# Recognizing a charged surface on a bacterial nucleotidyltransferase domain

The site on this bacterial polymerase beta nucleotidyltransferase domain-containing protein posed a mixed chemical problem. Its strands, helices and loops set hydrophobic side chains among lysines and carboxylates, so a nanobody had to cover nonpolar surface while satisfying polar groups otherwise paired with water.

Target sequence: MKLEYDKEKLNKLCAKNRISYLGVFGSQARNEADINSDIDLLVEFFETPSLLKHVGIEYEFSENLFGNRKVDLITKRSLNKYIAPYVAKDLITLYESK

Starting nanobody: EVQLVESGGGVVQPGGSLRLSCAASGFSVGLIGMYWYRQAAGIERELIASINFFGETYYVDSVKGRFTISRDNSENTMYLQMNSLRAEDTGLYYCARNGGYRRGNILVIDLEPGYWGQGTLVTVSS

Here is the predicted structure of the unmutated complex.
């Protein structure tokens, strides 16, 4: 899978939404549970957003960075046992604050 | 530019140990996921171990419990400690990271490996 994006836009969206870490991991994690996601992102926030704000951030990334491809933002805390091994196996960093 | 240089391969008897090193330049090993692959004769390269940004590790079943991946951010180096070596561990060992390139402000990343070292040969024979 190849992912193409504007780095400056990504940095601005991450800073705007108080993201401390953003990474992408392999889509194989979705084969059983969530076949609708095109882009699975691991996110850490400085401050946990509300559910509505979280979904709004997913739409911002989809529309402004990834050409309307569907984006799932998954916090490390919300990783389930079926997804966590794929994050351990194959995670590529897109953004880290500091 | 991104460069990866493996070292530490050699000839060892079954049950022995080796420690492989992957010296990296052009990026920081602590900021990205990194991989060890091996290639036996007549077989495609296979992923055997990885370490991600958070230090979480993955191993294929055939090496789990015998091999340990680690990194030293101050030396910008990744390691593979190989214990209890077996004849079937013989092969070329490669370190790797994801592919990708930059075109102006646009980044392209590839979730498949795209930067490889030249490999270091491990031979396990009596």

All structures and binding outcomes here were computed, and none was measured. Numbering is sequential along each chain, and mutations always refer to the binder. Each variant was compared with the parent sequence, the best design up to that point.

## 1. V29Y and L107I

V29 in CDR1 had no steady target contact. L107 in CDR3 paired its backbone with target Y5 and lay against Y5 and K7. Under V29Y and L107I, predicted affinity moved upward, and both were carried forward. Y29 found no partner and I107 kept the same ones, so the contacts did not explain the gain.

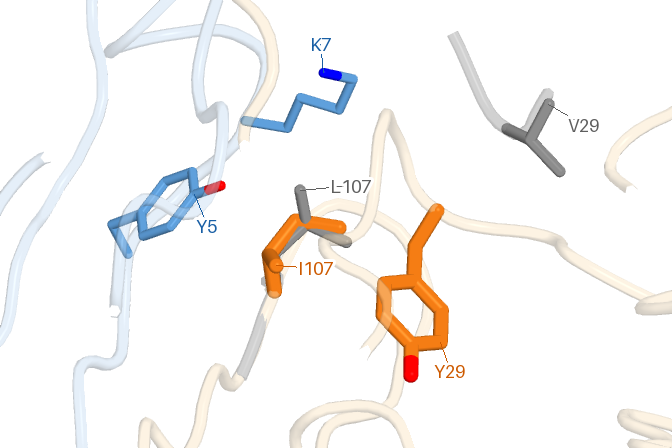
L107I and V29Y with target Y5 and K7, showing old side chains in gray, new ones in orange and target residues in blue. Throughout, dashed lines are the polar contacts of just the one model drawn; the text counts only contacts that most of the models share.

## 2. F54L, E56Y and L111W

In CDR2, F54 touched target Y21, L42 and L91, and E56 formed a salt bridge with K76. L111 in CDR3 met target M1, V24 and I92. The mutant complex was predicted to be looser, so the parent sequence stayed. W111 reached further across the target, but L54 lost L42 and Y56 could not form the salt bridge. These losses may have outweighed the added packing.

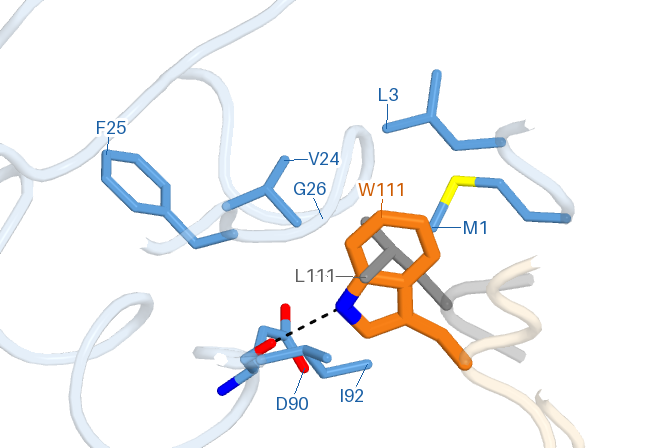
L111W among target M1, L3, V24, F25, D90 and I92.

## 3. N52I, E56N and Y58D

In CDR2, N52 hydrogen-bonded to the backbone of target V87, E56 paired with K76, and Y58 rested on K89. Here the mutations sharply lowered predicted binding and were discarded. No reliable pose emerged, so the loss of these interactions remained only a plausible cause.

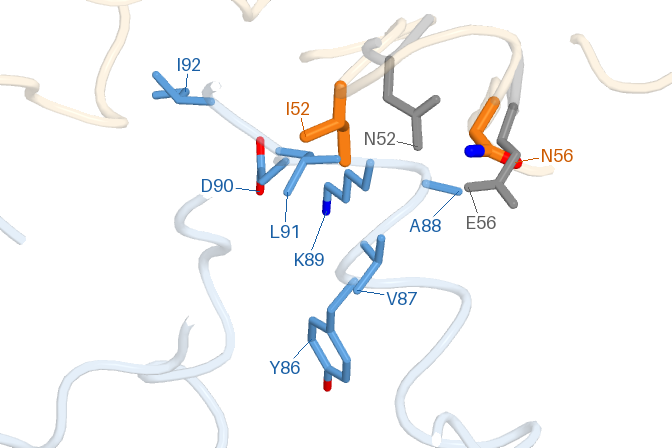
N52I and E56N laid onto the parent pose, beside target Y86 through I92.

## 4. F53S, I109F and L111M

F53 in CDR2 touched target Y21 and E96. In CDR3, I109 and L111 paired with the backbones of target L3 and M1, and both touched I92. The computed consequence was greatly weakened binding, and the parent sequence stood. F109 and M111 kept their backbone bonds, but S53 moved to target L91, I92 and T93, and binder E56 lost its salt bridge, suggesting a displaced CDR2.

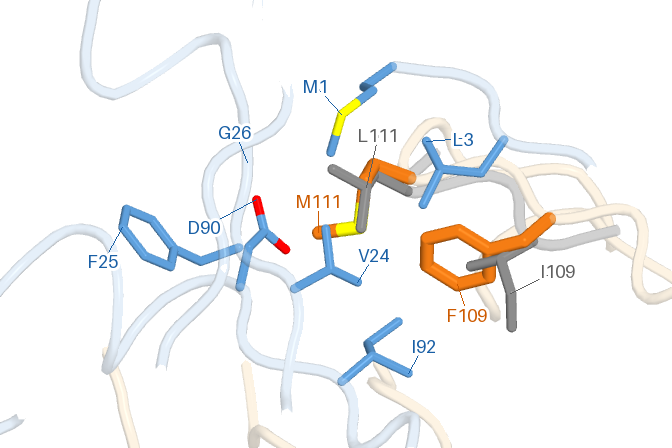
L111M and I109F with target M1, L3, V24, F25, D90 and I92.

## 5. L31G, F53Y and V108T

L31 in CDR1 touched target T93, F53 lay against Y21 and E96, and V108 in CDR3 met E4. Under these mutations, modelled affinity rose, and the variant became the parent sequence. G31 only grazed T93, while Y53 and T108 kept their packing and hydrogen-bonded to target E96 and E4, respectively. Adding hydroxyls beside carboxylates with little change of shape probably helped, although no mutation was tested alone.

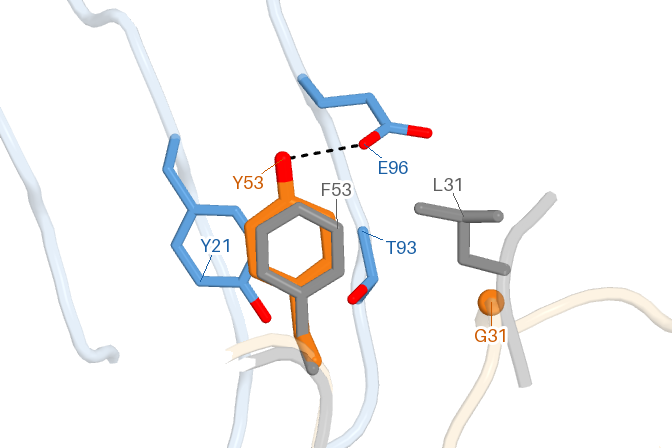
F53Y and L31G with target Y21, T93 and E96.

## 6. G30N, F54V and I107L

G30 in CDR1 shared a backbone hydrogen bond with target T93, F54 now touched Y21, L42, E44, K76 and L91, and I107 lay against Y5 and K7. The resulting complex was expected to be looser and was set aside. L107 kept the same contacts, but N30 left the target and V54 reached only Y21. Valine was probably too small to span that patch.

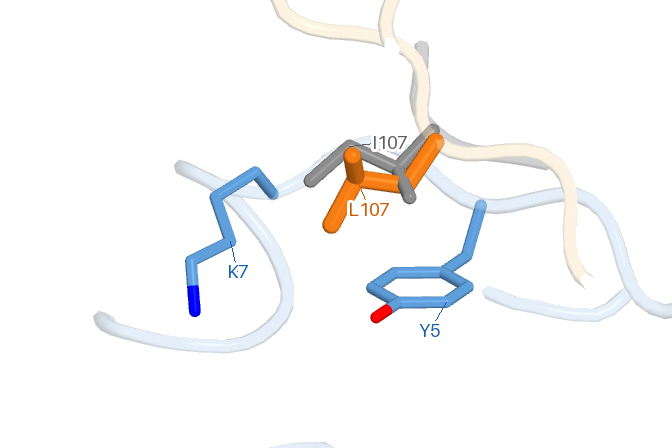
I107L beside target Y5 and K7.

## 7. N52W, F54M and L111I

N52 bonded to target V87, F54 covered the patch around Y21, and L111 touched M1 and I92. Here the mutations lowered modelled binding steeply and were not kept. The pose shifted: I111 still held target M1, but W52 lay on I92 and T93, and M54 merely brushed E96. Tryptophan may have been too bulky for the asparagine's place.

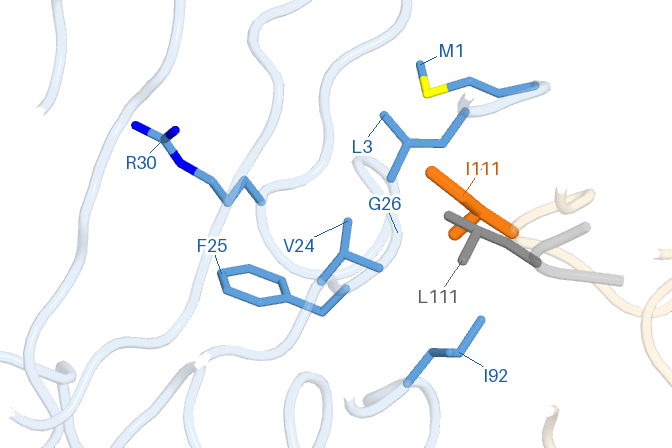
L111I among target M1, L3, V24 and I92.

## 8. S50D and Y58S

Both CDR2 residues engaged target K89, S50 by a hydrogen bond to its backbone and Y58 by packing. The predicted consequence was much weaker binding, and both mutations were dropped. D50 touched K89 without a hydrogen bond or salt bridge, and S58 made no lasting contact. A carboxylate cannot donate a hydrogen bond as serine can, and the short S58 probably left the lysine uncovered.

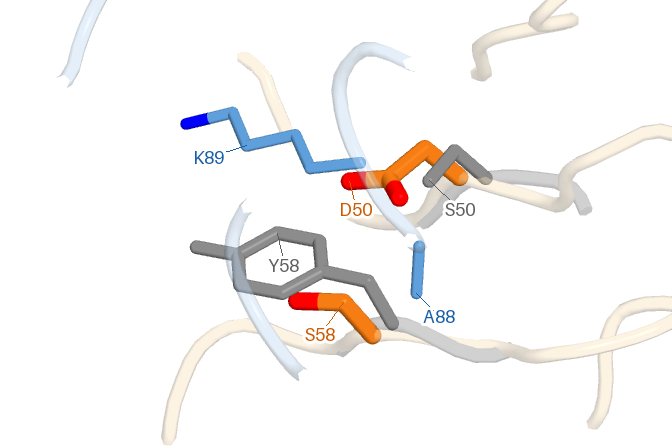
S50D and Y58S with target A88 and K89.

## 9. G30N, F54I and G99K

G30 bonded to target T93 and F54 covered the Y21 patch, while G99 in CDR3 had no steady partner. Under these mutations, predicted affinity fell far below that of the parent sequence, which was retained. Neither N30 nor K99 engaged the target, and I54 touched only Y21. Binder G31 took over the T93 bond, but apparently nothing replaced the ring's packing.

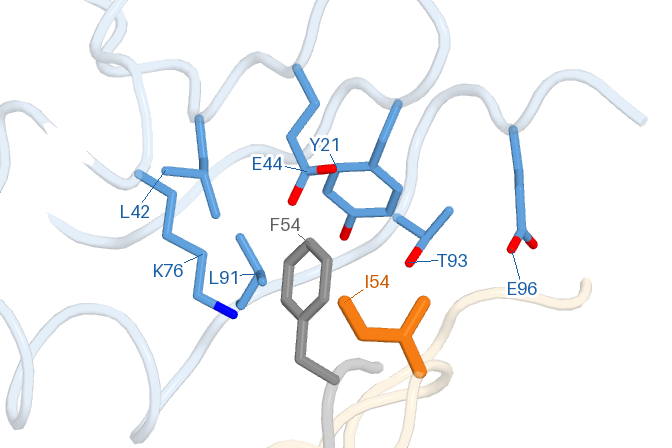
F54I with target Y21, L42, E44, K76 and L91.

## 10. G30N and E56L

G30 held the backbone of target T93, while E56 paired with K76 and touched A88. The complex bearing both mutations was computed to be far looser, and neither was kept. N30 disengaged, and L56 retained A88 without the salt bridge. Binder N52, Y53 and F54 also lost contacts, suggesting a disturbance that spread through CDR2.

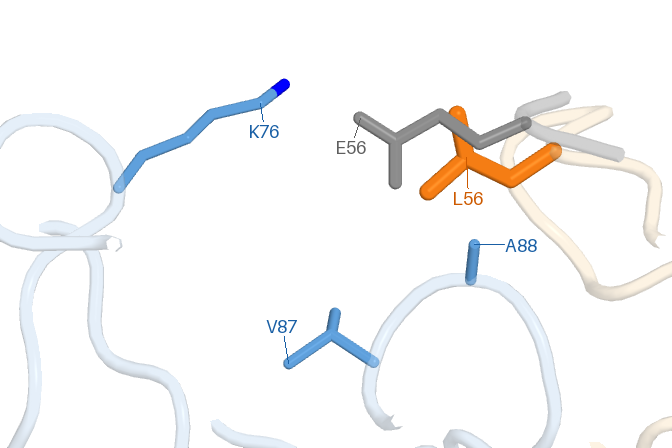
E56L with target K76, V87 and A88.

## 11. G33I, I106V and D110I

G33 in CDR1 grazed target L91. In CDR3, I106 lay on target Y5 and D6, and D110 formed a salt bridge with K2. Here the mutations lowered predicted binding, leaving the parent sequence in place. I33 reached target D90 and I92, but binder Y35 lost its hydrogen bond to D90, and V106 and I110 made only glancing contacts. The new packing apparently did not repay these losses.

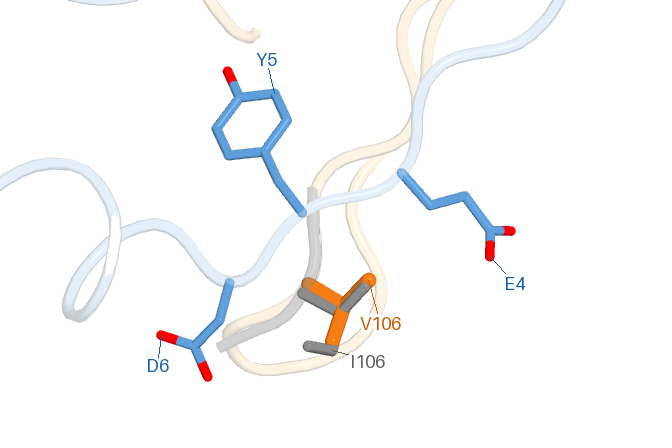
I106V beside target E4, Y5 and D6.

## 12. G33R and D110G

G33 lay at the edge of target L91, and D110 paired with K2. The modelled consequence was severely weakened binding, and the variant was discarded. R33 hydrogen-bonded to the backbones of target A88 and K89, yet the K2 salt bridge vanished and binder Y35 again lost its bond to D90. As in variant 11, either crowding at position 33 or the lost charge could have been responsible.

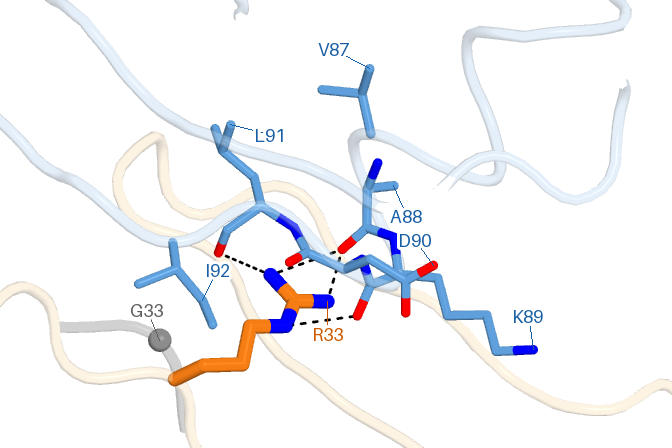
G33R with target V87 through I92.

## 13. Y58V and I109Y

Y58 rested on target K89, while I109 paired with the backbone of L3 and touched I92. Under Y58V and I109Y, computed affinity dropped sharply, and neither was retained. The binder could not be placed with confidence. Lost cover over the lysine and a poor fit for the larger, more polar Y109 were both possible causes.

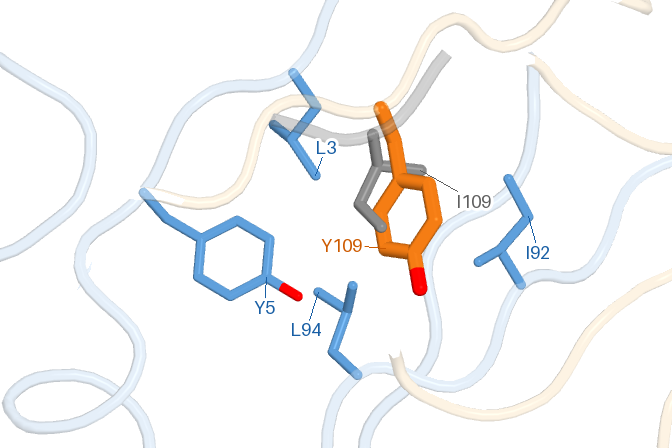
I109Y with target L3, Y5, I92 and L94.

## 14. S28T, G30N and F54I

S28 in CDR1 had no steady partner, G30 bonded to target T93, and F54 covered the Y21 patch. This complex was predicted to be looser than that of the parent sequence, which stayed. T28 and N30 made no lasting contacts, and I54 again reached only Y21. A new hydrogen bond from binder Y29 to target Y5 seemingly could not compensate.

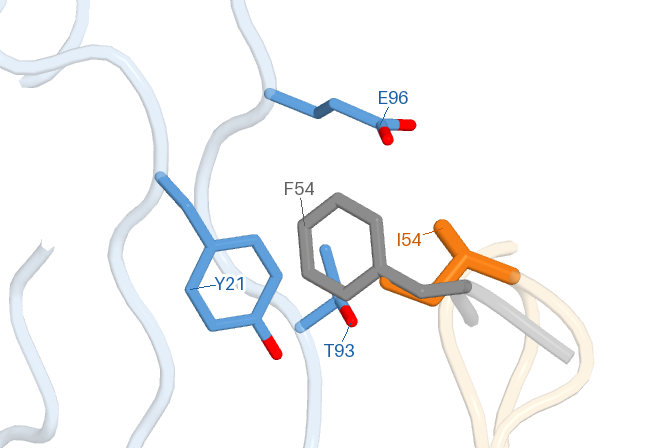
F54I with target Y21, T93 and E96, the old binder laid onto the new pose.

## 15. N52I, N98I and N105Y

N52 bonded to target V87. In CDR3, N98 touched target I92, and N105 hydrogen-bonded to E8 and the backbone of K7. Here replacing the asparagines greatly lowered expected binding, and the variant was dropped. As with the earlier N52I variant, no dependable pose was found. This cast suspicion on isoleucine, whose side chain cannot hydrogen-bond, without isolating its effect.

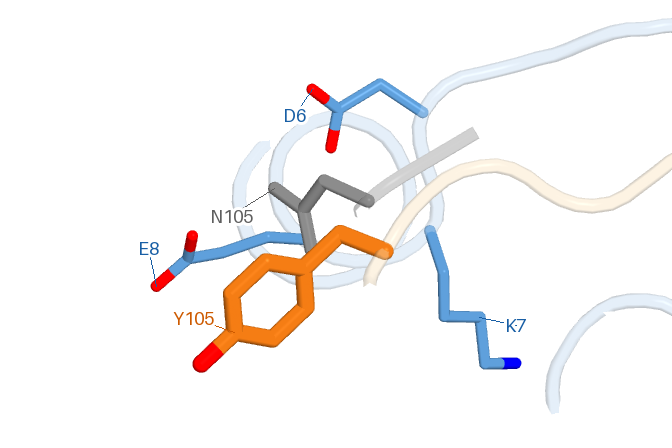
N105Y beside target D6, K7 and E8.

## 16. F54I, T108M and P113Q

F54 covered the target's Y21 patch, T108 touched K2 and bonded to E4, and P113 in CDR3 had no steady contact. The predicted consequence was much weaker binding, and the parent sequence was kept. I54 held only Y21, M108 skimmed L3 and E4, and Q113 stayed free. Binder Y53 also lost its bond to target E96, so reduced packing and hydrogen bonding probably both contributed.

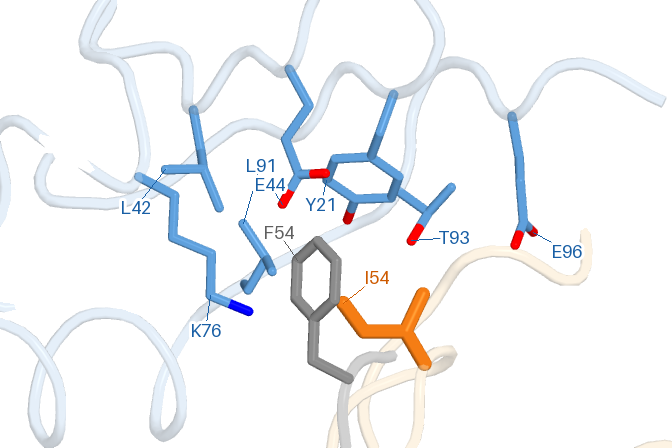
F54I with target Y21, L42, E44, K76, L91 and E96.

## 17. F54D, E56M and I107L

F54 occupied the target's Y21 patch, E56 paired with K76, and I107 lay against Y5 and K7. Under these mutations, modelled affinity moved far downward, and none was adopted. L107 kept its contacts, but the pose changed, with D54 pairing with target K7 and M56 touching Y95 and E96. Losing both the ring and the K76 salt bridge probably released CDR2 from its site.

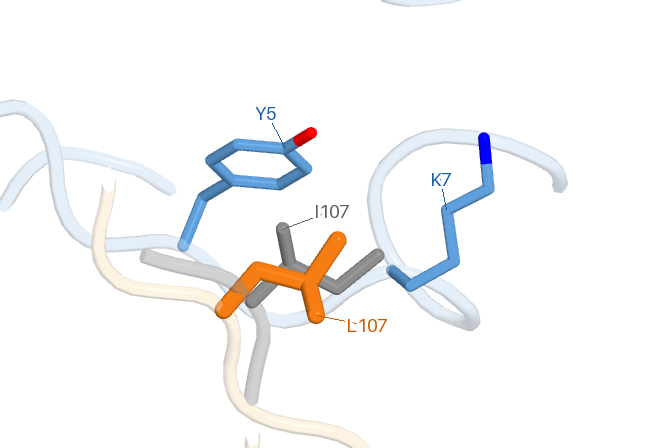
I107L with target Y5 and K7.

## The resulting design

The best design was variant 5, carrying V29Y, L31G, F53Y, L107I and V108T. It was predicted to bind better than the starting nanobody, and its interface was modelled with moderate confidence.

Final sequence: EVQLVESGGGVVQPGGSLRLSCAASGFSYGGIGMYWYRQAAGIERELIASINYFGETYYVDSVKGRFTISRDNSENTMYLQMNSLRAEDTGLYYCARNGGYRRGNIITIDLEPGYWGQGTLVTVSS

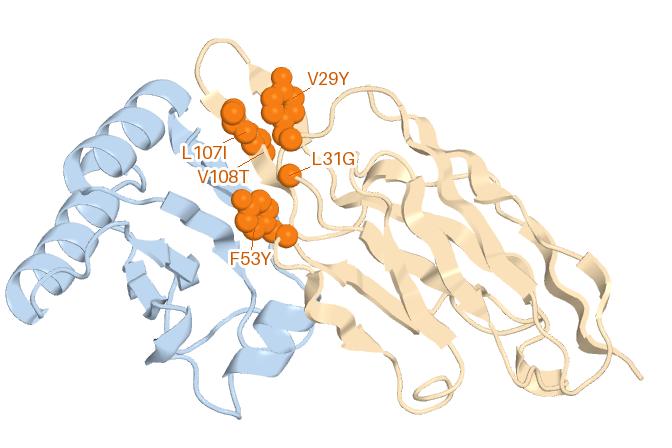
The whole final complex, with the target in pale blue, the binder in pale orange and side chains that differ from the start as orange spheres.

## What this target wants from a binder

Because mutations always came in groups, the preferences at single positions remained inferences. The predictions favored a CDR3 that ran along the target's N-terminal segment, with binder residues 105, 107, 109 and 111 bonding backbone to backbone with target K7, Y5, L3 and M1. Aliphatic side chains suited positions 106, 107, 109 and 111, alongside a hydroxyl at 108 for target E4 and a carboxylate at 110 for target K2.

In CDR2, the predictions favored small hydrogen-bond donors at 50 and 52 for the target backbone, tyrosine at 53 for target E96, phenylalanine at 54 for the Y21 patch, glutamate at 56 for K76, and tyrosine at 58 over K89. In CDR1, they favored glycine at 30 and 33, with binder Y35 bonded to target D90.

They argued against replacing the ring at 54 with an aliphatic or acidic side chain, shrinking 58, placing hydrophobic residues at 52 or aromatic ones at 109, and giving up either salt bridge, even when new contacts appeared elsewhere.